# Mutating an antibody Fv against an ANR family transcriptional regulator

The target is an ANR family transcriptional regulator from Haemophilus parahaemolyticus.

Target sequence: MQPLKNFTTLLESPEAYNARVRAVHLEKMAAREEKDKPRRHKLYTEAAELWEKAKALKQCADLMAYCERRKAYCLSTAALASK

Starting Fv, each chain numbered sequentially: VH: QVQLQQSDAELVKPGASVKISCKASGYSITFFDIHWVKQKPEQGLEWIGYIYPFDGDTKYNEKFKGKATLTADKSSSTAYMQLNSLTSEDSAVYFCKMNSKSYWGQGTTLTVSS VL: DIVMTQSQKFMSTSLGNRVSVTCKASQNIGPMLAWFQQKPGQSPKTLIYSASKRHSGVPDRFTGSGSGTDFTLTINNVQSEDLAEYFCQQEIQYPWTFGGGTKLEIK

Predicted complex (target, then binder):
């Protein structure tokens, strides 16, 4: 994707950027999955794993905080929706 | 210090529209959710909605559907909120925020006066 | 909508003291709560996210605790620059909702 090569980041690597892109897409798929609760839970769990991967690639503090908040959202939404 | 820069204060007449900008300095907003918040001193804070600039996906607080339209320009790293059919109830300070940032935008004061 | 309640609208304290600001959610929000500070005439600054995580640059005298429905922001060793209004916000469900705020005065 052209934007990935020209993206100006606050110390974000291409690998971290790509992980965030995919995490966002999985979150959107999970949000649209209203009928298959196991699939919805799996999609949020996979998104959380990608947010953790993006964080672990040593982002700047701002991007690490964002990744942590998104991961927490994914895990919390998955857990609370099963109740 | 300010990393989300909003457009200047607006003084407008009832019935007009206004478009408030929010520019992220130093990096792309493409894969960050940009949120907008209204603050009135006696009525507190209200979440207006968000936009994901990559695909233009938006979500609105039901109270602001038809009132607010959120857009973004990825190439300029700028998010926009248009407010339509302004009344005195729309007079407030409007903030943009990103969860990657501790500091919110500096705020844009909108005054709707006849 | 999730109602966020800050039962204390005003609080007063002295330099060096410890103060606790409370926030109650109308339903279980897990740890998905943020605290932000707004000084008079200024824009907000988020201090705490995910109930207990400090943003970079926030002094460690600010601590957040709680999960579910009951949350606390504790300010240790209060400084003069802590004169502000403090708000909680839930981030689990749209629309995002905010507490009414707690104004901290320093004698």
């Amino acid at each position: 994707m052209q934007p990935l090569k020209n993206f100006t980041t606050l110390l974000e690597s291409p690998e971290a950027y790509n992980a965030r892109v995919r995490a966002v897409h999985l979150e959107k798929m999970a949000a649209r999955e209203e009928k298959d609760k196991p699939r919805r839970h799996k999609l949020y769990t996979e998104a959380a794993e990608l947010w953790e991967k993006a964080k672990a690639l040593k982002q700047c503090a701002d991007l690490m905080a964002y990744c942590e908040r998104r991961k927490a959202y994914c895990l919390s939404t998955a857990a609370l929706a099963s109740k | 210090q300010v990393q989300l820069q909003q457009s200047d204060a607006e003084l407008v007449k009832p019935g007009a529209s206004v478009k408030i900008s929010c520019k992220a300095s130093g990096y792309s907003i493409t894969f960050f959710d940009i949120h907008w918040v209204k603050q009135k001193p006696e009525q507190g804070l209200e979440w207006i909605g968000y936009i994901y600039p990559f695909d233009g996906d938006t979500k609105y607080n039901e109270k602001f559907k038809g009132k607010a339209t959120l857009t973004a320009d990825k190439s300029s790293s700028t998010a926009y909120m248009q407010l339509n059919s302004l009344t005195s109830e729309d007079s407030a300070v409007y903030f943009c925020k990103m969860n990657s940032k501790s500091y919110w935008g500096q705020g844009t004061t909108l005054t709707v006066s006849s | 909508d999730i109602v966020m309640t800050q039962s204390q609208k005003f609080m007063s304290t002295s330099l060096g003291n410890r103060v606790s600001v409370t926030c109650k959610a109308s339903q279980n929000i897990g740890p998905m709560l943020a605290w932000f500070q707004q000084k008079p005439g200024q824009s907000p600054k988020t201090l705490i996210y995910s109930a207990s995580k400090r943003h970079s640059g926030v002094p460690d005298r600010f601590t957040g605790s709680g999960s579910g429905t009951d949350f606390t922001l504790t300010i240790n060793n209060v400084q003069s620059e802590d004169l502000a209004e403090y708000f909680c916000q839930q981030e689990i469900q749209y629309p995002w909702t905010f507490g009414g705020g707690t104004k901290l005065e320093i004698k």

None of these binders was made or tested; all structures and binding effects are predictions.

## Candidate 1

Would the binder bind better or worse after VH p.Lys101Leu and VL p.Met32Leu?

Prediction: Better. In CDR-H3, VH Lys101 only grazes target Asp62, whereas leucine settles against target Leu11 and Leu63, plausibly burying a greasy patch. VL Leu32, in CDR-L1, keeps target Ala72 and Tyr73 but releases Ser76. The pose shifts, and both mutations enter the running best.

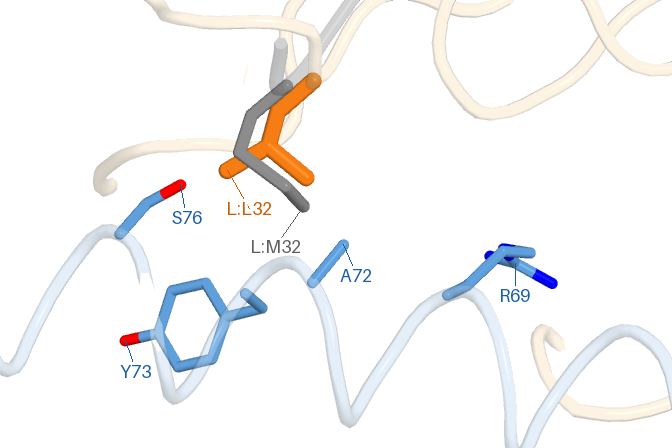
VL p.Met32Leu, old side chain gray and new orange, with target Arg69, Ala72, Tyr73 and Ser76 in blue. Only one of the repeated predictions is pictured each time, with dashes for its possible hydrogen bonds; only those that persist from model to model count as bonds in the text.

## Candidate 2

Suppose I'm ordering VH p.Phe54Ala with VH p.Leu101Asp. Does it bind better or worse than the running best?

Prediction: Much worse. Alanine removes the CDR-H2 ring resting on target His25. In a different pose, VH Asp101 trades target Leu11 and Leu63 for a salt bridge to Arg69, apparently poor compensation for the lost packing.

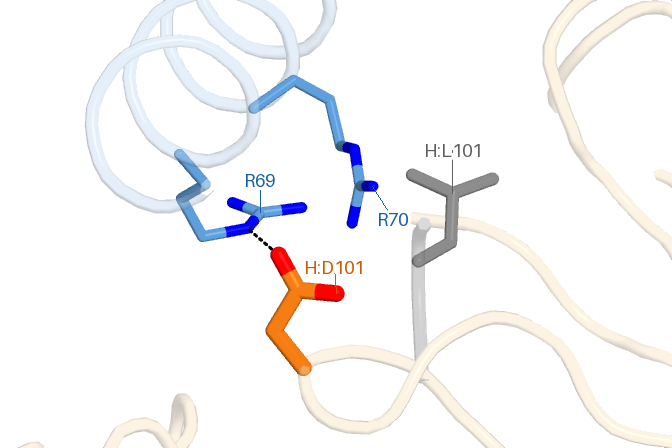
VH p.Leu101Asp near target Arg69 and Arg70, with the old binder overlaid on the new pose.

## Candidate 3

Do VH p.Asp55Asn and VL p.Ser50Arg give the target a stronger partner?

Prediction: No, a far weaker one. The original residues only brush target Arg32 and Arg69, respectively. Removing an acid and adding a base near arginines could be unfavorable, but the variant has no reliable pose to inspect.

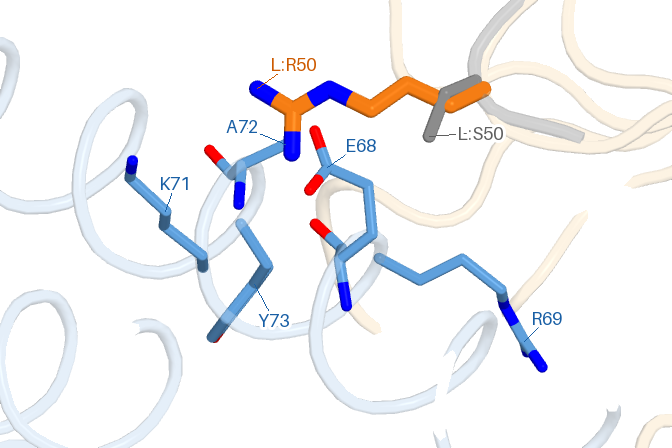
VL p.Ser50Arg overlaid on the earlier pose, near target Glu68, Arg69 and Ala72.

## Candidate 4

Is VH p.Leu101Met with VL p.Leu32Pro likely to harm binding?

Prediction: Yes, likely very harmful. VH Met101 leaves target Leu11 and Leu63 and merely skims Asp62. VL Pro32 swaps target Ala72 and Tyr73 for Ser76. Two hydrophobic footholds disappear as the pose shifts, and either loss could matter.

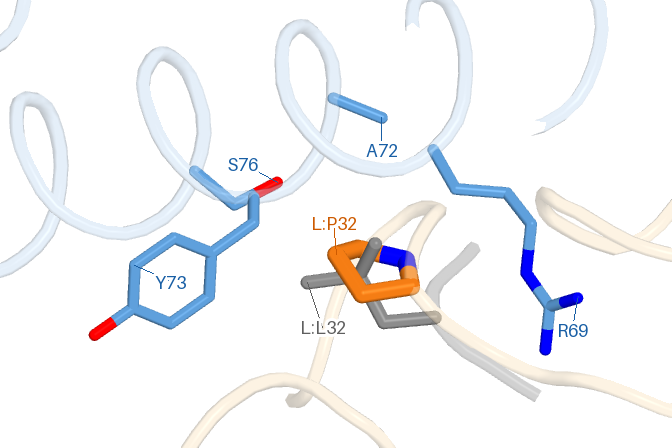
VL p.Leu32Pro beside target Ala72, Tyr73 and Ser76.

## Candidate 5

Consider VH p.Asp57Glu and VL p.His55Tyr. Do they raise, lower or preserve binding?

Prediction: They lower it. VH Glu57 retains the salt bridge to target Lys28. VL Tyr55, in CDR-L2, exchanges a hydrogen bond to target Asp62 for one to Arg69, plus packing on Ala65. The cost may lie in the shifted pose, which breaks the hold of VH Phe31 and Tyr52 on target His25.

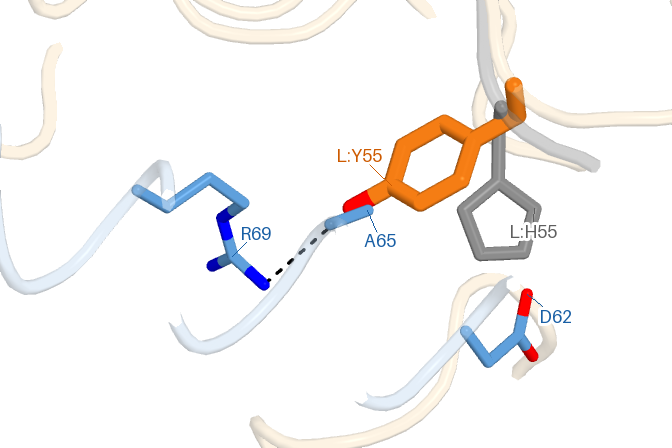
VL p.His55Tyr with target Asp62, Ala65 and Arg69.

## Candidate 6

Would binding be better or worse after VL p.His55Ser and VL p.Glu91Ser?

Prediction: Far worse, apparently. VL His55 hydrogen-bonds to target Asp62, and VL Glu91, in CDR-L3, forms a salt bridge with target Arg69. Short, neutral serines probably replace neither, though no dependable pose emerges.

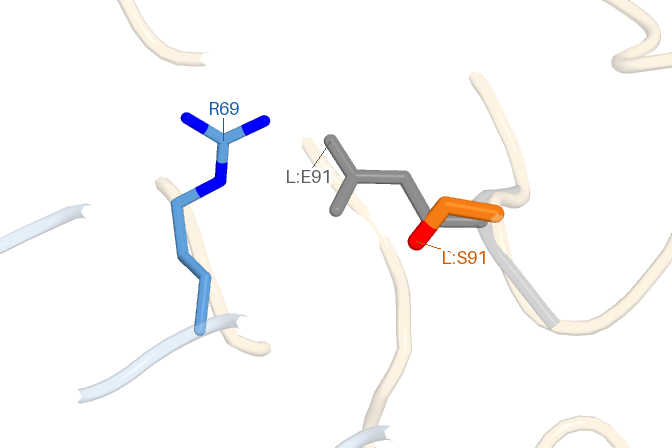
VL p.Glu91Ser overlaid on the earlier pose, beside target Arg69.

## Candidate 7

If I order VH p.Phe54Tyr with VL p.Tyr49Trp, does binding improve or drop?

Prediction: It drops sharply. At framework position VL 49, tryptophan keeps target Glu68 and Arg69 but loses Ala65. The pose shifts, and VH Tyr54 ends up off target His25. The bulkier tryptophan may unseat the binder, but this pair cannot separate the effects.

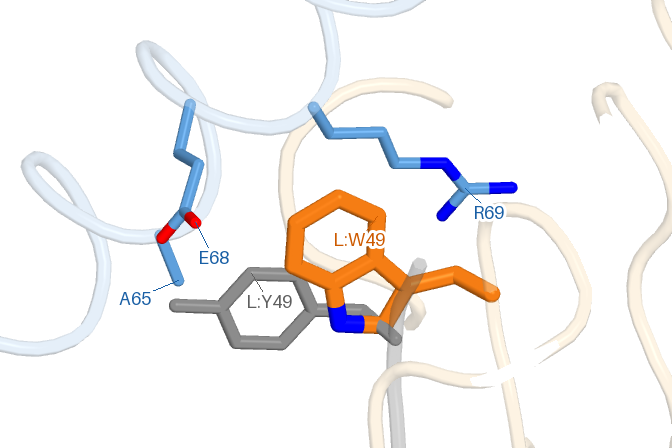
VL p.Tyr49Trp against target Ala65, Glu68 and Arg69.

## Candidate 8

Could you check whether VH p.Asn99Leu and VL p.Ser56Phe make a stronger partner?

Prediction: No, a much weaker one. VH Leu99 lies against target Tyr66 and Arg69 but forfeits asparagine's hydrogen bonds to Arg69. VL Phe56 turns a glancing contact with target Ala61 into packing, and the pose shifts. Grease seems a poor substitute for polar partners here.

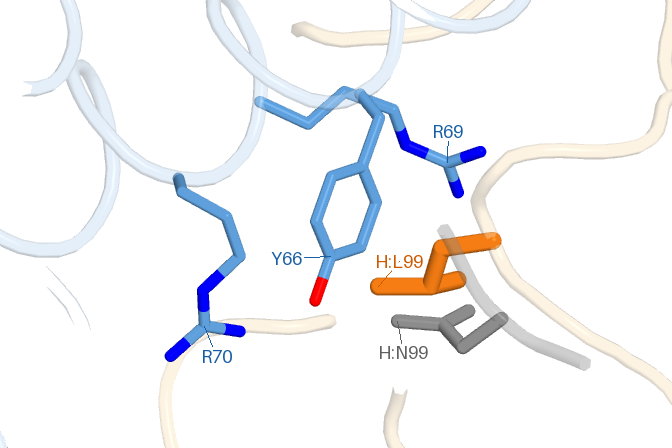
VH p.Asn99Leu among target Tyr66, Arg69 and Arg70.

## Candidate 9

Are VL p.Leu32Asn and VL p.Tyr49Ile likely to be harmful?

Prediction: Yes, severely. VL Asn32 hydrogen-bonds to target Ser76 but abandons Ala72 and Tyr73. VL Ile49 keeps target Ala65 and Arg69 but misses Glu68. Both plausibly cover this helix less well.

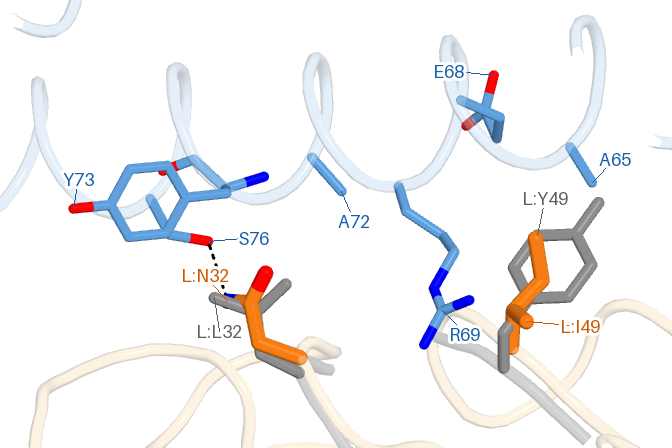
VL p.Leu32Asn and p.Tyr49Ile along the target stretch from Ala65 to Ser76.

## Candidate 10

Take VH p.Phe32Asp with VL p.Leu32Ile. Does binding rise, fall or hold?

Prediction: It falls steeply. In CDR-H1, VH Phe32 rests on target Arg20; aspartate meets Tyr66 instead. VL Ile32 slides from target Ala72 toward Ser76 and Thr77. The shifted pose also pulls VH Phe31 off target Tyr17, Val21 and His25, probably a costly loss.

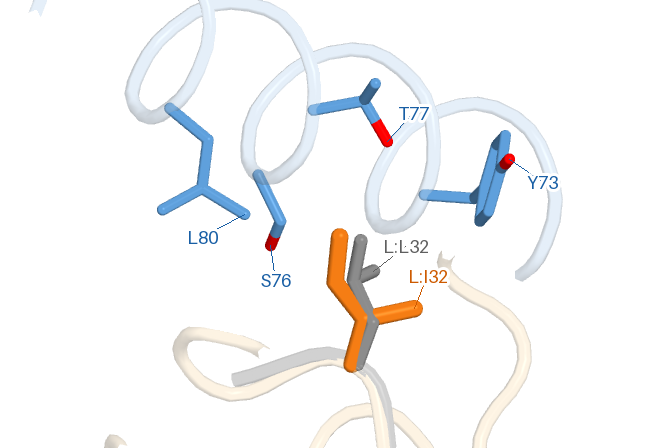
VL p.Leu32Ile near target Tyr73, Ser76 and Thr77, with the old binder overlaid on the new pose.

## Candidate 11

Would the binder do better or worse after VH p.Tyr27Asn and VH p.Asn99Glu?

Prediction: Better. VH Glu99 replaces hydrogen bonds to target Arg69 with a salt bridge to Arg70, a sensible match for this basic patch. In CDR-H1, the smaller VH Asn27 touches target Leu10 rather than Leu11, and the shifted pose brings VH Val2 onto Leu10 too. Either mutation could be responsible, and both join the running best.

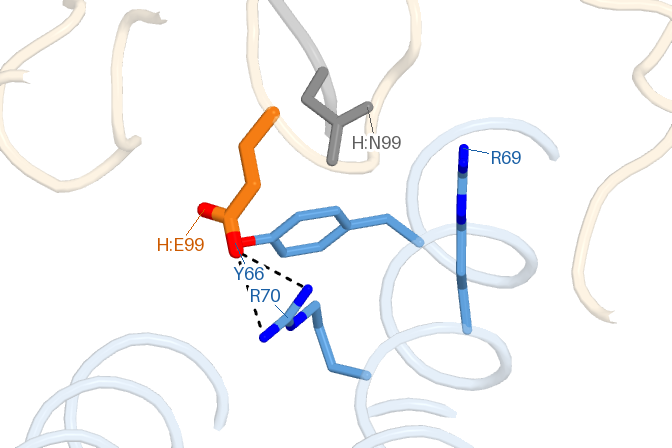
VH p.Asn99Glu with target Tyr66, Arg69 and Arg70.

## Candidate 12

I'm weighing an order of VH p.Asn27Gln with VH p.Phe54Leu. Is it better or worse than the running best?

Prediction: Much worse. VH Gln27 leaves target Leu10, and VH Leu54 finds no lasting contact. As the pose shifts, VH Phe31 and Tyr52 also lose contacts with target His25, suggesting that these aromatics work together.

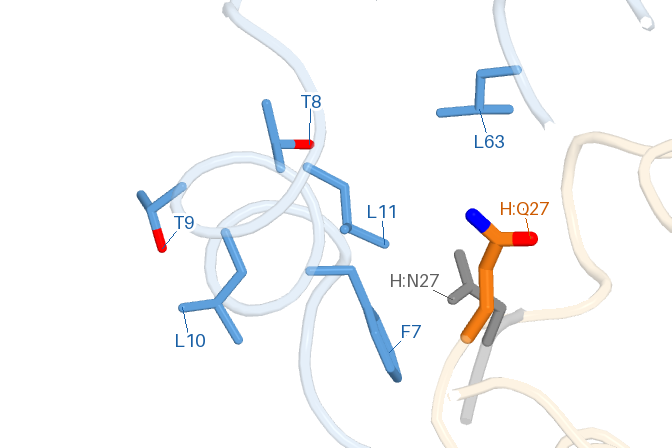
VH p.Asn27Gln near target Leu10, Leu11 and Leu63.

## Candidate 13

Would VH p.Phe54Tyr and VL p.Leu32Met give the target a stronger partner?

Prediction: No, an equivalent one. VH Tyr54 still rests on target His25, and VL Met32 covers target Ala72, Tyr73 and Ser76 just as leucine now does. This casts suspicion on the tryptophan in candidate 7, although the background differs. The running best stands.

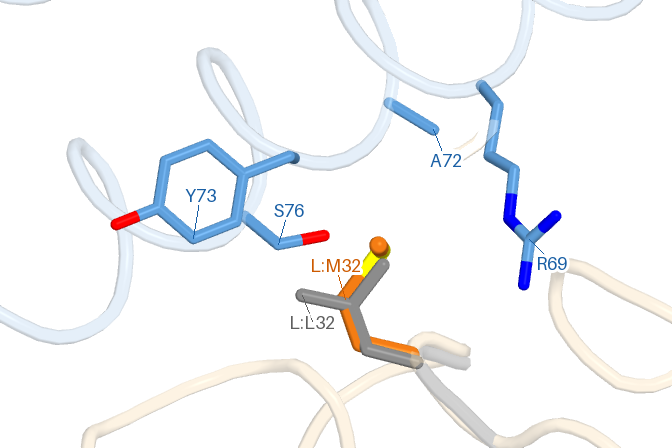
VL p.Leu32Met against target Ala72, Tyr73 and Ser76.

## Candidate 14

Is VH p.Phe54Tyr with VL p.Gly30Val likely to hurt binding?

Prediction: No, likely neutral. The VH 54 ring again stays on target His25. VL Val30 grazes target Ser76, where glycine had no consistent contact. VL Leu32 loses target Ser76 and VL Ile92 loses target Leu80, at little apparent cost. Neither mutation is kept.

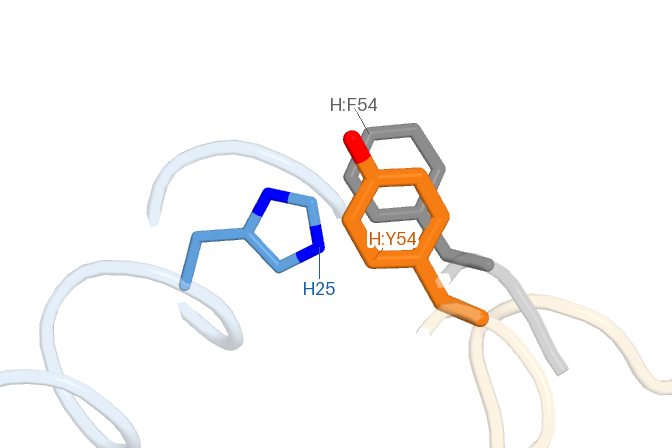
VH p.Phe54Tyr beside target His25.

## Candidate 15

Consider VH p.Asn27Tyr and VL p.Leu32Met. Is binding raised, lowered or preserved?

Prediction: Lowered. VH Tyr27 still touches target Leu10, and VL Met32 keeps leucine's partners, so the contacts don't explain the drop. Since methionine was tolerated in candidate 13, tyrosine is the likelier cause.

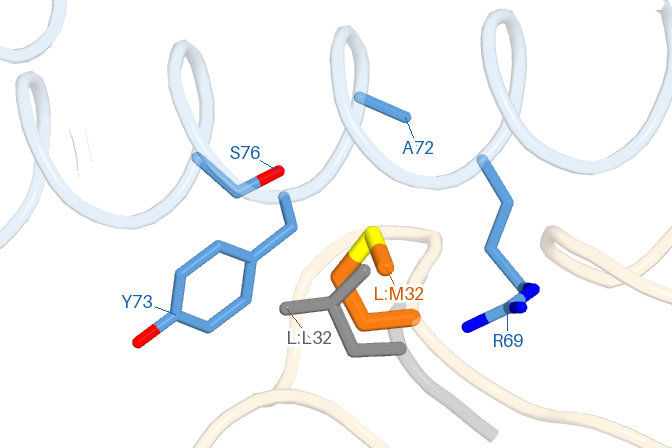
VL p.Leu32Met with target Arg69, Ala72, Tyr73 and Ser76.

## Candidate 16

Would binding be better or worse after VL p.Leu32Met and VL p.Trp96Tyr?

Prediction: Neither, it should be similar. VL Met32 again preserves the packing. VL Trp96 has no persistent target contact and tyrosine only brushes target Tyr73, so this CDR-L3 position seems peripheral. The running best is unchanged.

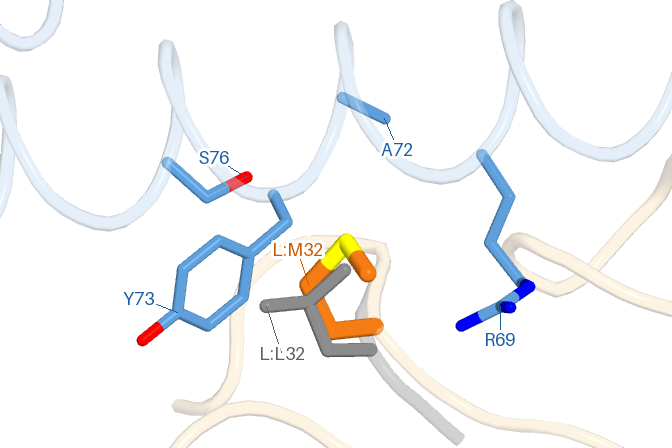
VL p.Leu32Met alongside target Ala72, Tyr73 and Ser76.

## Candidate 17

Before I order VH p.Tyr103Leu with VL p.Leu32Lys, does it bind better or worse than the running best?

Prediction: Far worse. VL Lys32 hydrogen-bonds to target Ser76 and Thr77 but loses Ala72, and its charge may suit this patch poorly. Neither residue at VH 103 holds the target, though the swap could disturb CDR-H3 indirectly.

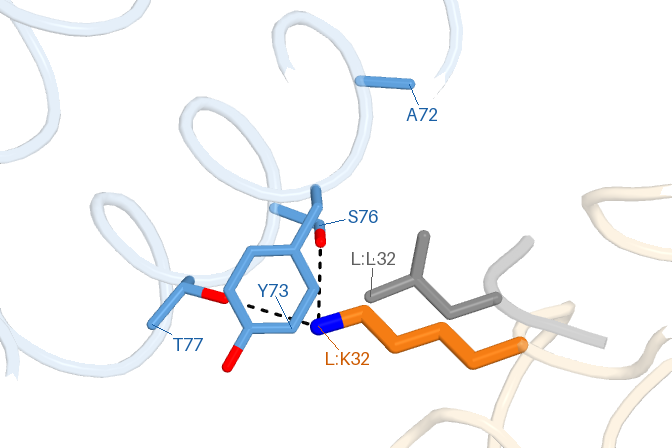
VL p.Leu32Lys among target Ala72, Tyr73, Ser76 and Thr77.

## Candidate 18

Can you check whether VH p.Asn27Tyr and VH p.Glu99Ser make a stronger partner?

Prediction: No, a weaker one. VH Ser99 touches target Tyr66 and makes a backbone hydrogen bond with Arg69, but the Arg70 salt bridge is gone. VH Tyr27 moves from target Leu10 to Phe7 in a shifted pose. Both changes plausibly contribute.

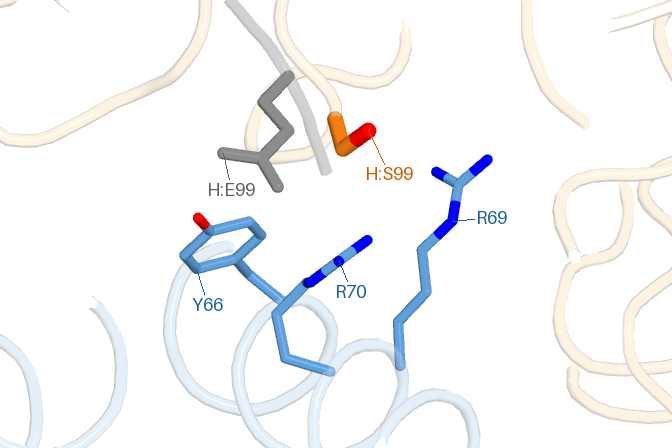
VH p.Glu99Ser near target Tyr66, Arg69 and Arg70.

## What the predictions favor

The best design is candidate 11, carrying VH p.Tyr27Asn, p.Asn99Glu and p.Lys101Leu with VL p.Met32Leu. It is predicted to bind far better than the starting Fv.

Final sequence: VH: QVQLQQSDAELVKPGASVKISCKASGNSITFFDIHWVKQKPEQGLEWIGYIYPFDGDTKYNEKFKGKATLTADKSSSTAYMQLNSLTSEDSAVYFCKMESLSYWGQGTTLTVSS VL: DIVMTQSQKFMSTSLGNRVSVTCKASQNIGPLLAWFQQKPGQSPKTLIYSASKRHSGVPDRFTGSGSGTDFTLTINNVQSEDLAEYFCQQEIQYPWTFGGGTKLEIK

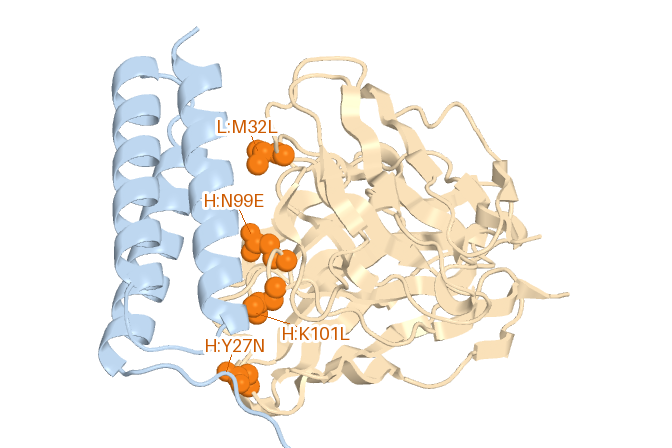
The final complex, target pale blue and binder pale orange, with side chains that differ from the start as orange spheres.

The predictions favor acids facing the target's basic residues: VH Glu99 at Arg70, VL Glu91 at Arg69, VH Asp33 at Lys28 and VH Asp55 at Arg32. They also favor aromatics, with VH Phe31, Tyr52 and Phe54 (or tyrosine) around target His25, VH Phe32 on target Arg20, Leu63 and Tyr66, and VL Tyr49 across target Ala65, Glu68 and Arg69.

Target Leu10 appears well served by VH Leu101 and the compact VH Asn27, while target Ala72 and Tyr73 suit leucine or methionine at VL 32.

Since mutations came in pairs, the warnings are inferences. The predictions argue against removing acids near the target's arginines, losing the rings at VH 32, VH 54 or VL 49, enlarging VH 27 or VL 49, and putting anything at VL 32 that lets go of target Ala72.